Target, Cyclic-phosphate processing Receiver domain-containing protein, from Bacteria: MKIFLDDERVPPKDWTLVRWPNEAIELLKTEKVSIISLDHDLGNDEKGTGYDVILWIEEAVATTNYDPPQILVHSANTSARQKMQAGILNINRLLKLRA
Starting antibody Fv, with each chain numbered sequentially from its first residue: VH: QVQLQESGPGLVKPSETLSLTCTVSGGSISSSNYDWGWIRQPPGKGLEWIGSIDHSGSTLYNPSLKSRVTISVDTSKNQFSLKMNSMTAADTAVYYCARLALERRGGRRAKGILFFDYWGQGTLVTVSS VL: QSALTQPPSVSGAPGQRVAISCTGSSANIGFIMPVHWYQQLPRTAPKLLIYGSNKRPSGVPDRFSGSQSGTSASLVITGLQPEDEADYFCQSEDVKINADVFGTGTKVTVL

Backbone model:
């Protein structure tokens, strides 16, 4: 399953559109997601941003044997892209540390 | 109408650091509607994106260059700058500064399409001993 | 890093139609990332020609049009004029390497 988290854009062919971080997280918990692409700004910060998904994955990898999908970012927000990419790098570091 | 002008040395010795400045006039570098970028073009060749900076000072860099590139902003002078370490002959190019404009998609401010709408004239930087 | 692939040159007589392809991958154009086009006249800076795949900024003639499908984009010039002789570059974003990427460039020659 390939997930596209966005509030406006039509997803690429054969990708599943997901509107909110909690919906993406529920699908990630199934461990059937091979790749996820995240926008940051979803139109209501109180319902979360794409960064919340990265934080959830980081926690899952840090505290369990969770096998995360490939993570991409498709936000036009430069500061959000910078912090989200830093989060992805930290997830990869945590995976390398697991025995 | 916004104008961008590159300034800096035209000749850099191998292993030295390139330092370029882009002066913005007719607009504010602090606007949240725009990012600011550096692009280079080796003589007779194509365009290569070096990196970009937003109004908050957040940067993105071309992964192939990021280890030796720094972009910064000076809002008091309405300028942004490029510093590139460890220059080689392969870095000889025309260096452009440009404004990265945001088009709203679906009416949302943060859901932009970023494109280079205004460019400086470019400055040739030659790396030679 | 990755470049978008363009033909090195295309040519046409005045009044003819020419098309310039821009071929990417599933990580850029094929990931629905928009495509922008720039015209570079001899010894000048690039100038924005098309943005958002198919939109013309003010002052660009309607004989220039853009489209995007699959992993590719196209710039079409109808009614080719002598002043259209220039280099043309496409540009998009690559979500895999997190970078802006330019095409290899196409020289348009007016015969």
Every structure and every binding outcome described here is computed from models, and none has been measured in a laboratory.

Q: Round one makes three edits to the starting sequence: R108Y and L114M in CDR-H3 of VH, and F31L in CDR-L1 of VL. What happens to predicted binding?

A: The trio is predicted to bind more weakly, so the starting design remains the parent sequence. There, VH R108 forms salt bridges with the target's D7 and E8, VH L114 rests against A76, and VL F31 lies among F4, P12, W15 and S37. The model finds no dependable placement for the edited version, so its new contacts cannot be read. Tyrosine cannot replace arginine's positive charge, which may be part of the loss, but the three edits are not separated.

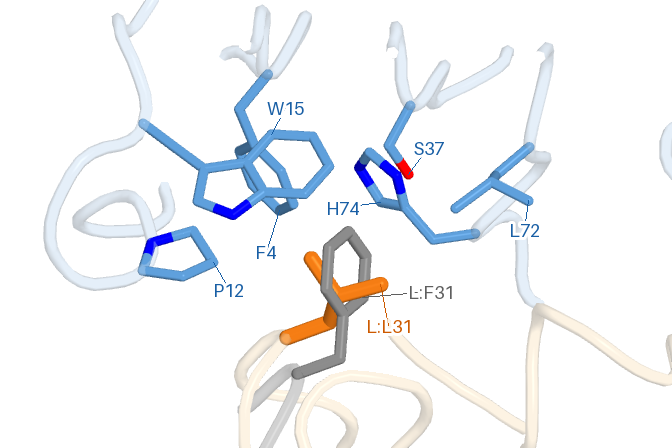
VL F31L, with the old side chain in gray, the new one in orange and the target's F4, P12, W15, S37, L72 and H74 in blue. Dashes in these pictures mark polar contacts in a single prediction; only those that persist from model to model count as bonds in the text.

Q: Round two makes a single edit in CDR-H3, VH A110G. Does removing one methyl group matter?

A: It is predicted to boost binding, and G110 enters the parent sequence. A110 rests against the target's D41; G110 gives up that contact, and its backbone instead hydrogen-bonds with the backbone of A76. With no side chain in the way, glycine may let the two backbones meet more easily.

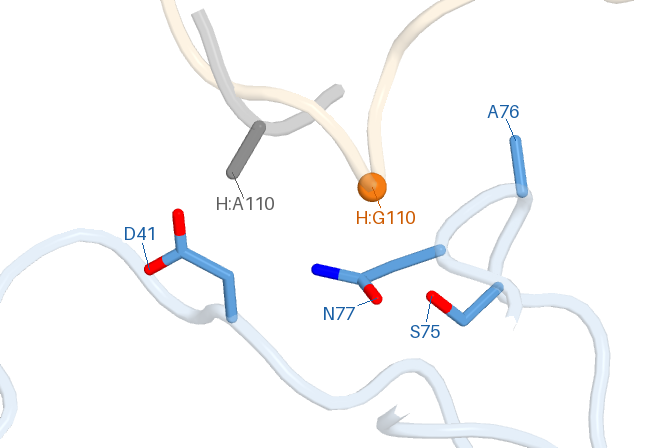
VH A110G beside the target's D41, S75, A76 and N77.

Q: Round three puts a larger side chain at the same VH position, G110L, and adds V95I in CDR-L3 of VL. How does the pair fare?

A: Predicted binding is greatly diminished, and G110 and V95 both stay. In the parent sequence, G110 has its backbone bond to the target's A76, while V95 only grazes L72 and V73. The edited pose is too uncertain to show what replaces these contacts. Leucine's bulk at 110 is a plausible cause, though V95I could share the blame.

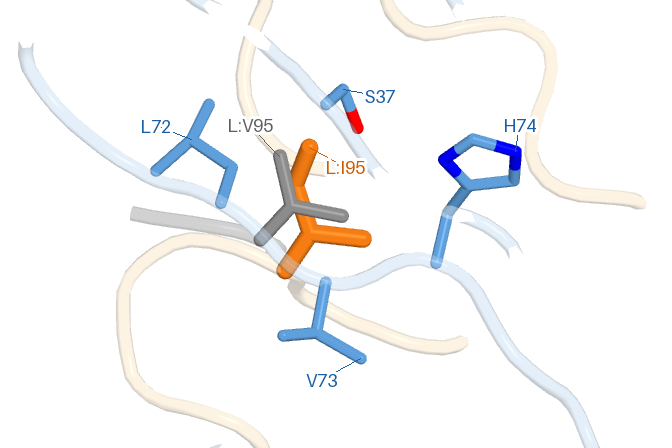
VL V95I near the target's S37, L72, V73 and H74.

Q: Round four edits VH twice: D54N in CDR-H2 and R105H in CDR-H3. What is the result?

A: This pair is predicted to bind more tightly, and both edits are carried forward. D54 touches the target's T78 and hydrogen-bonds to S79, including its backbone; N54 keeps the T78 contact and one bond to S79. R105 has no steady partner, whereas H105 comes lightly against E8. A hydrogen bond from VH S56 to S79 disappears. On balance the contacts do not explain the gain, nor do they show which edit supplies it.

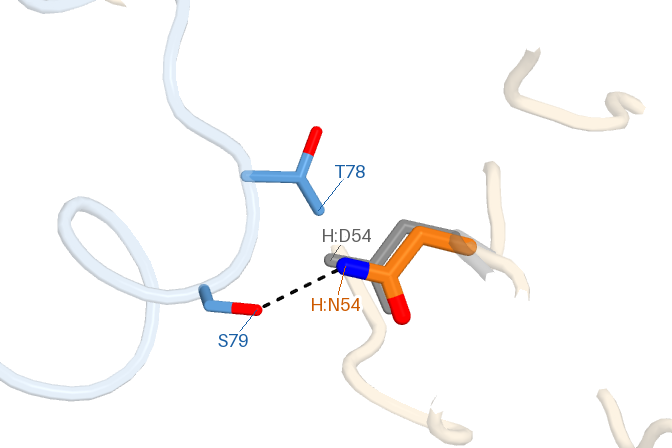
VH D54N with the target's T78 and S79.

Q: Round five makes three VH edits: D35E in CDR-H1, L60Y in CDR-H2 and G110A in CDR-H3. Where does this leave the design?

A: It is predicted to bind far more weakly, and the parent sequence is unchanged. E35 still hydrogen-bonds to the target's T78, as D35 does. Y60 gains a hydrogen bond to R81 but gives up L60's contact with T78. At 110, glycine's backbone bonds to R9 and A76 vanish, leaving alanine a faint touch on D41. That last loss may weigh most, since round two favors glycine over alanine, but the round does not isolate it.

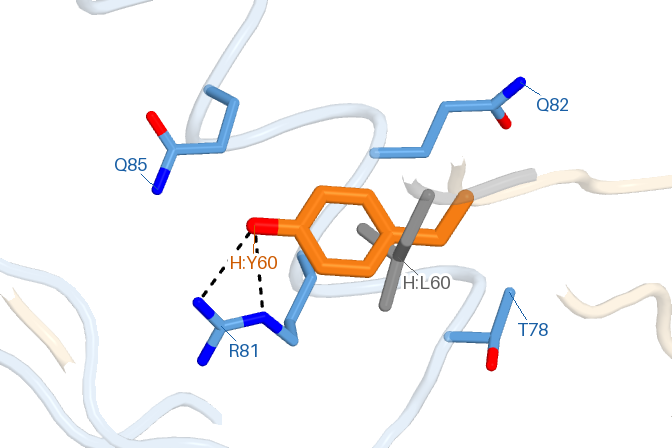
VH L60Y with the target's T78, R81, Q82 and Q85.

Q: Round six changes only VH L114N, in CDR-H3, exchanging an oily side chain for a polar one. Is that a good trade?

A: Not by itself: the edit is predicted to diminish binding, and L114 stays. Leucine rests against the target's A76, while asparagine's side chain hydrogen-bonds to the A76 backbone. Elsewhere, VH N54 loses its contact with T78 and VH R109 its contact with N77. The new bond apparently does not repay what is lost.

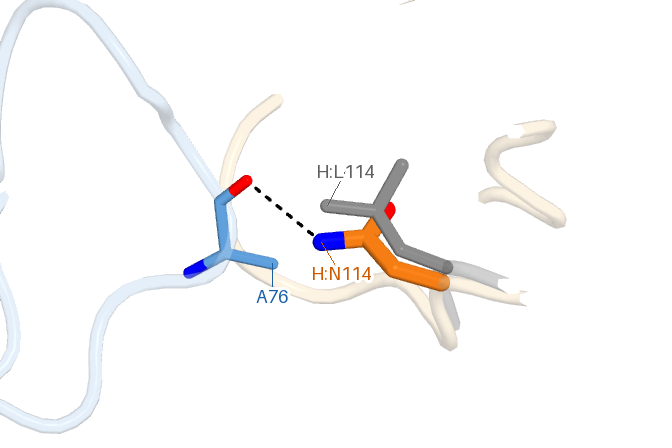
VH L114N at the target's A76.

Q: Round seven pairs VH S58R in CDR-H2 with VL F31L in CDR-L1. What does the prediction say?

A: Binding is predicted to be much weaker, so S58 and F31 remain. S58 hydrogen-bonds to the target's S79 and Q82; R58 lies against both but makes neither bond. L31 keeps F4, P12 and W15 but loses S37. VL M33 and V95 gain contact with H74, while VH T59 loses its hydrogen bond to Q82. Small, polar serine may simply suit this spot better than long, charged arginine, though the leucine could also contribute.

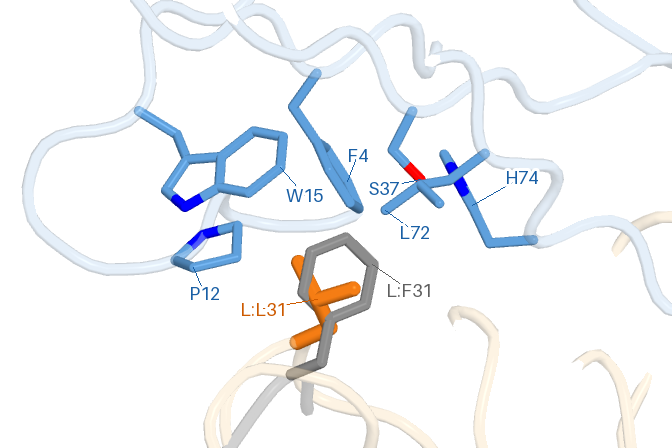
VL F31L among the target's F4, P12, W15, S37, L72 and H74.

Q: Round eight tries VH L114N again, now with E93Q in CDR-L3 of VL. Does the partner change the answer?

A: The pair is predicted to leave binding about where it was, so the parent sequence stands. N114 hydrogen-bonds to the A76 backbone and also touches A76. E93 has a salt bridge with the target's R81; uncharged Q93 gives that up, yet rests against R81 and hydrogen-bonds to the backbone of S75. Since L114N alone is predicted to cost binding, E93Q appears to offset the loss, perhaps through its bond to S75.

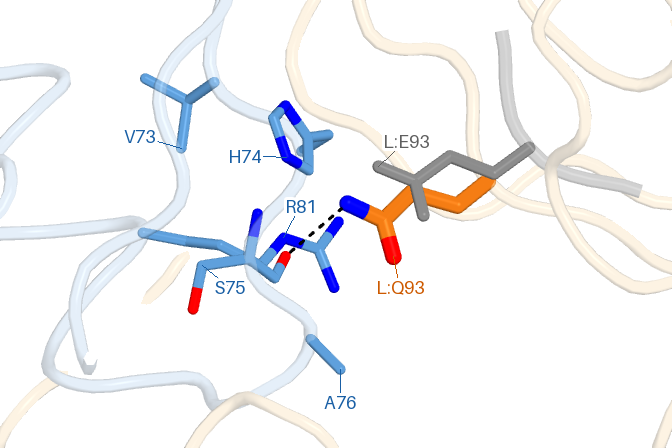
VL E93Q with the target's V73, H74, S75, A76 and R81.

Q: Round nine makes R109H and G110L in CDR-H3 of VH, with V95I in VL. How does this combination do?

A: It is predicted to bind far more weakly, and none of the three is kept. H109 leaves the target's N77 for a hydrogen bond to D7 and contact with G43, and I95 settles against L72 and H74. L110, however, loses both of glycine's backbone bonds, to R9 and A76, and only brushes D41. The new contacts evidently do not compensate, and leucine's bulk at 110 is again a reasonable suspect.

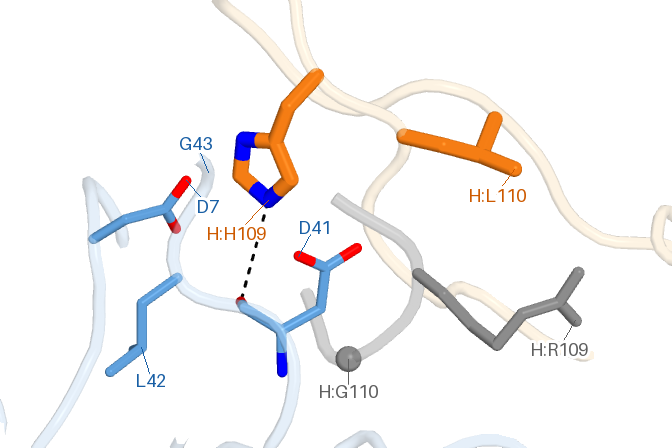
VH G110L and R109H near the target's D7, D41, L42 and G43, with the old binder laid onto the new pose.

Q: Round ten combines VH N54T in CDR-H2 with VL F31E in CDR-L1. What follows?

A: A large predicted loss of binding, with N54 and F31 retained. T54 still touches the target's T78 but drops the hydrogen bond to S79. E31 keeps P12 and bonds to W15, but its contacts with F4 and S37 go. VL N98 also loses its hydrogen bond to R81. A negative charge is probably a poor substitute for an aromatic ring beside F4 and P12, though N54T may add to the damage.

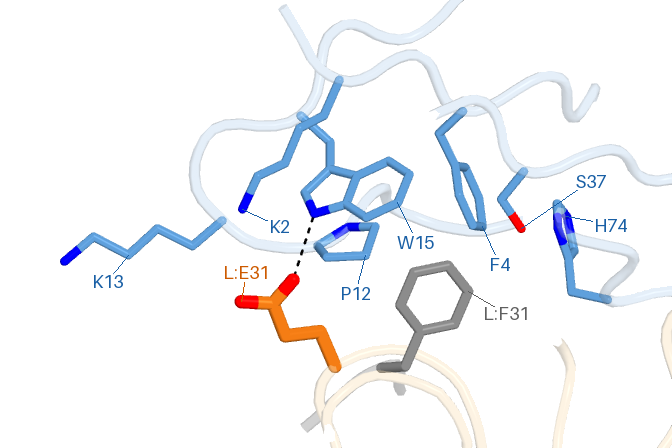
VL F31E with the target's K2, F4, P12, K13, W15, S37 and H74.

Q: Round eleven brings back the L114N and E93Q pair and adds VH N54D, restoring the original residue at 54. Does the third edit matter?

A: This trio is predicted to bind more tightly, and all three edits join the parent sequence. N114 and Q93 make the same contacts as in round eight. D54 itself only grazes the target's T78 and S79, but VH D35 gains a hydrogen bond to the T78 backbone and VH L102 reaches N77. Because the pair alone is predicted to change little, N54D seems to make the difference in this setting; its own contacts do not show why.

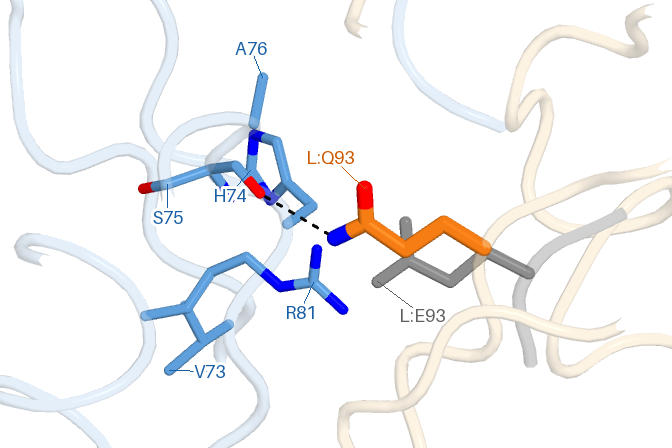
VL E93Q with the target's V73, H74, S75, A76 and R81.

Q: Round twelve makes one edit in CDR-L1, VL I32F. Does an aromatic ring help here?

A: No, it is predicted to diminish binding, and I32 stays. Isoleucine lies against the target's R9, P11 and P12; phenylalanine holds the two prolines but loses R9. That missing contact is the likely cost.

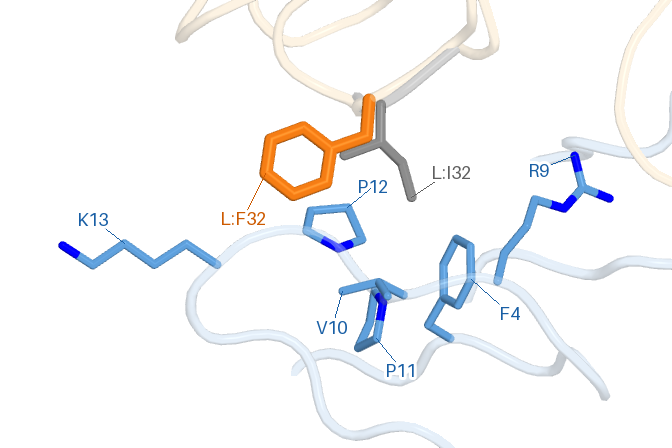
VL I32F with the target's F4, R9, V10, P11, P12 and K13.

Q: Round thirteen edits VH D35T in CDR-H1 and G110Y in CDR-H3. What becomes of the design?

A: The two together are predicted to bind more weakly, leaving D35 and G110 in place. T35 still touches the target's T78 but makes neither of aspartate's hydrogen bonds to it. Y110 reaches H40, S79, A80 and K83, while glycine's backbone bond to N77 is lost. More contact surface evidently does not guarantee a better prediction, and the two edits cannot be told apart.

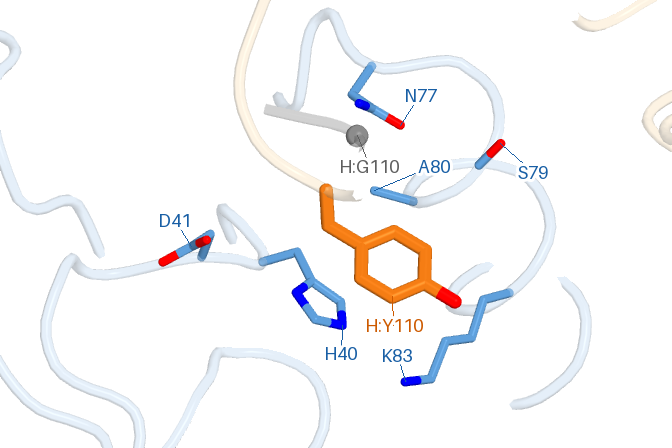
VH G110Y near the target's H40, D41, N77, S79, A80 and K83, with the old binder laid onto the new pose.

Q: Round fourteen makes three VH edits: S52R and T59D in CDR-H2, and R108T in CDR-H3. How do they score together?

A: They are predicted to weaken binding greatly, and the parent sequence holds. R52 gains hydrogen bonds to T78 and the A76 backbone but sits near the target's R81, a like charge. D59 touches T78 and Q82 as lightly as T59 does. T108 loses arginine's salt bridge with D7 and its contact with G43. Losing a positive charge beside an acidic patch probably hurts, though S52R may too.

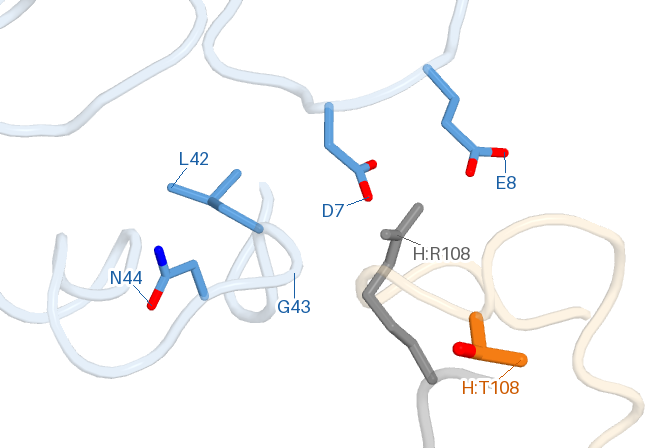
VH R108T with the target's D7, E8, L42, G43 and N44.

Q: Round fifteen joins VH H105R and N114I, both in CDR-H3, with VL I32V. Does the extra positive charge pay?

A: The set is predicted to bind more weakly, so H105, N114 and I32 stay. R105 does gain a salt bridge with the target's E8. But I114, with no polar group, cannot keep asparagine's hydrogen bond to the A76 backbone, and V32 retains only P12, losing R9 and P11. These losses may outweigh the new salt bridge.

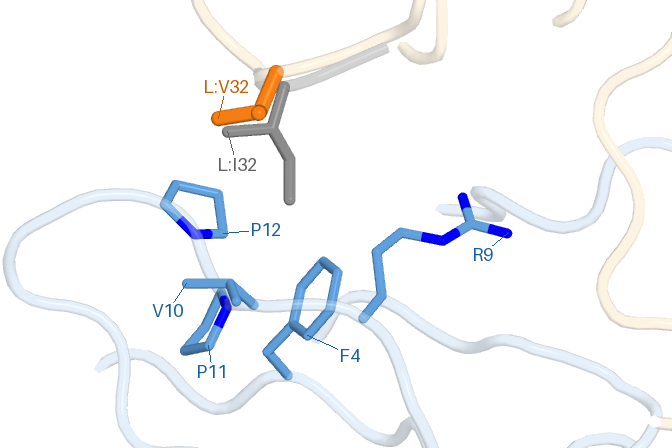
VL I32V with the target's F4, R9, V10, P11 and P12.

Q: Round sixteen edits VH I113M in CDR-H3 and VL F31W and I32L in CDR-L1. Is a larger ring at 31 useful?

A: The combination is predicted to bind far more weakly, and none of it is adopted. M113 brushes the target's A76 just as I113 does. W31 keeps all of phenylalanine's contacts and adds L72. L32, by contrast, only skims V10 and P11, losing R9 and P12, so it is the clearest visible loss, though not a proven cause.

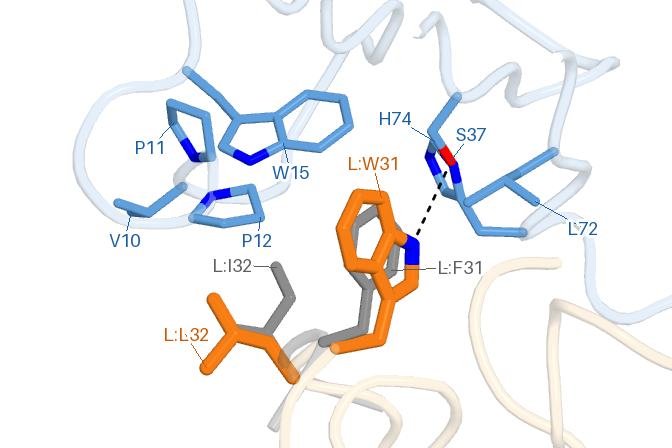
VL F31W and I32L with the target's V10, P11, P12, W15, S37, L72 and H74.

Q: Round seventeen pairs VH G110K with VL V95F. What does the model predict?

A: Much weaker binding, so both parent residues remain. K110 loses glycine's backbone bond to the target's N77 and only grazes N77 and D41. F95 keeps L72 but gives up V73 and H74. Both larger side chains make fewer contacts than the residues they replace, and either could be responsible.

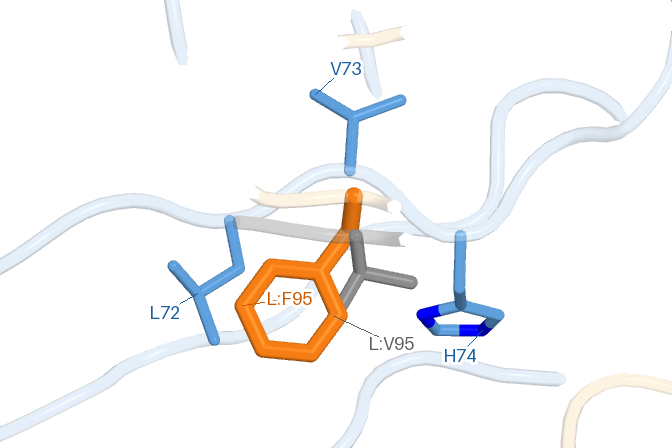
VL V95F with the target's L72, V73 and H74.

Q: Which design stands at the end, and how does it differ from the start?

A: The overall best is the sequence from round eleven, predicted to bind far more tightly than the starting design. It carries R105H, A110G and L114N in VH and E93Q in VL; VH position 54 is back to its original aspartate.
Final design: VH: QVQLQESGPGLVKPSETLSLTCTVSGGSISSSNYDWGWIRQPPGKGLEWIGSIDHSGSTLYNPSLKSRVTISVDTSKNQFSLKMNSMTAADTAVYYCARLALERHGGRRGKGINFFDYWGQGTLVTVSS VL: QSALTQPPSVSGAPGQRVAISCTGSSANIGFIMPVHWYQQLPRTAPKLLIYGSNKRPSGVPDRFSGSQSGTSASLVITGLQPEDEADYFCQSQDVKINADVFGTGTKVTVL

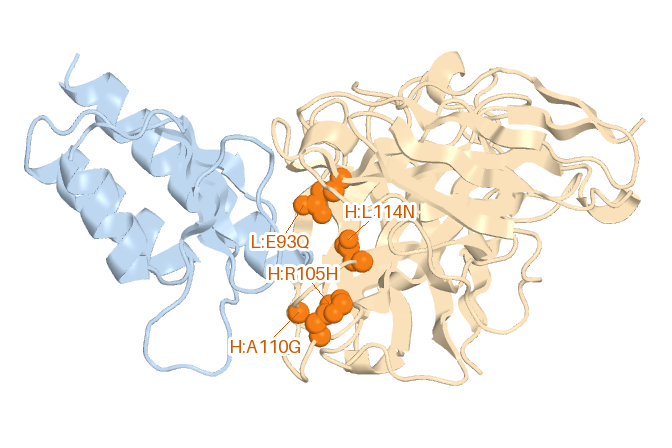
The whole final complex, with the target in pale blue, the binder in pale orange and the side chains that differ from the start as orange spheres.

Q: What does this target want from a binder?

A: The predictions favor positive charge in CDR-H3 facing the target's acidic residues. VH K111, never edited, has salt bridges with D6, D7 and D39, and VH R108 has one with D7; both rounds that replace R108 with an uncharged residue lose ground. Beside them, VH 110 is best left as glycine. Alanine is predicted to be weaker in a direct comparison, and every round with leucine, tyrosine or lysine there also falls back, though always with other edits.

Around T78 to Q82, small or acidic polar residues serve well: VH D35 and S58 are worth keeping, though their replacements were never tested alone. VH N114 and VL Q93 look best as a pair, each bonding to target backbone, at A76 and S75.

On the VL side, the surface from F4 to W15 favors F31 and I32. Phenylalanine at 32 is predicted to be weaker on its own; the other substitutes at 31 and 32 appear only in mixed rounds that lose. V95 suits L72, V73 and H74, and larger replacements appear only in losing rounds that also change G110.

The things to avoid are bulk at VH 110, loss of charge at VH 108, and the assumption that an added contact or salt bridge must improve predicted binding.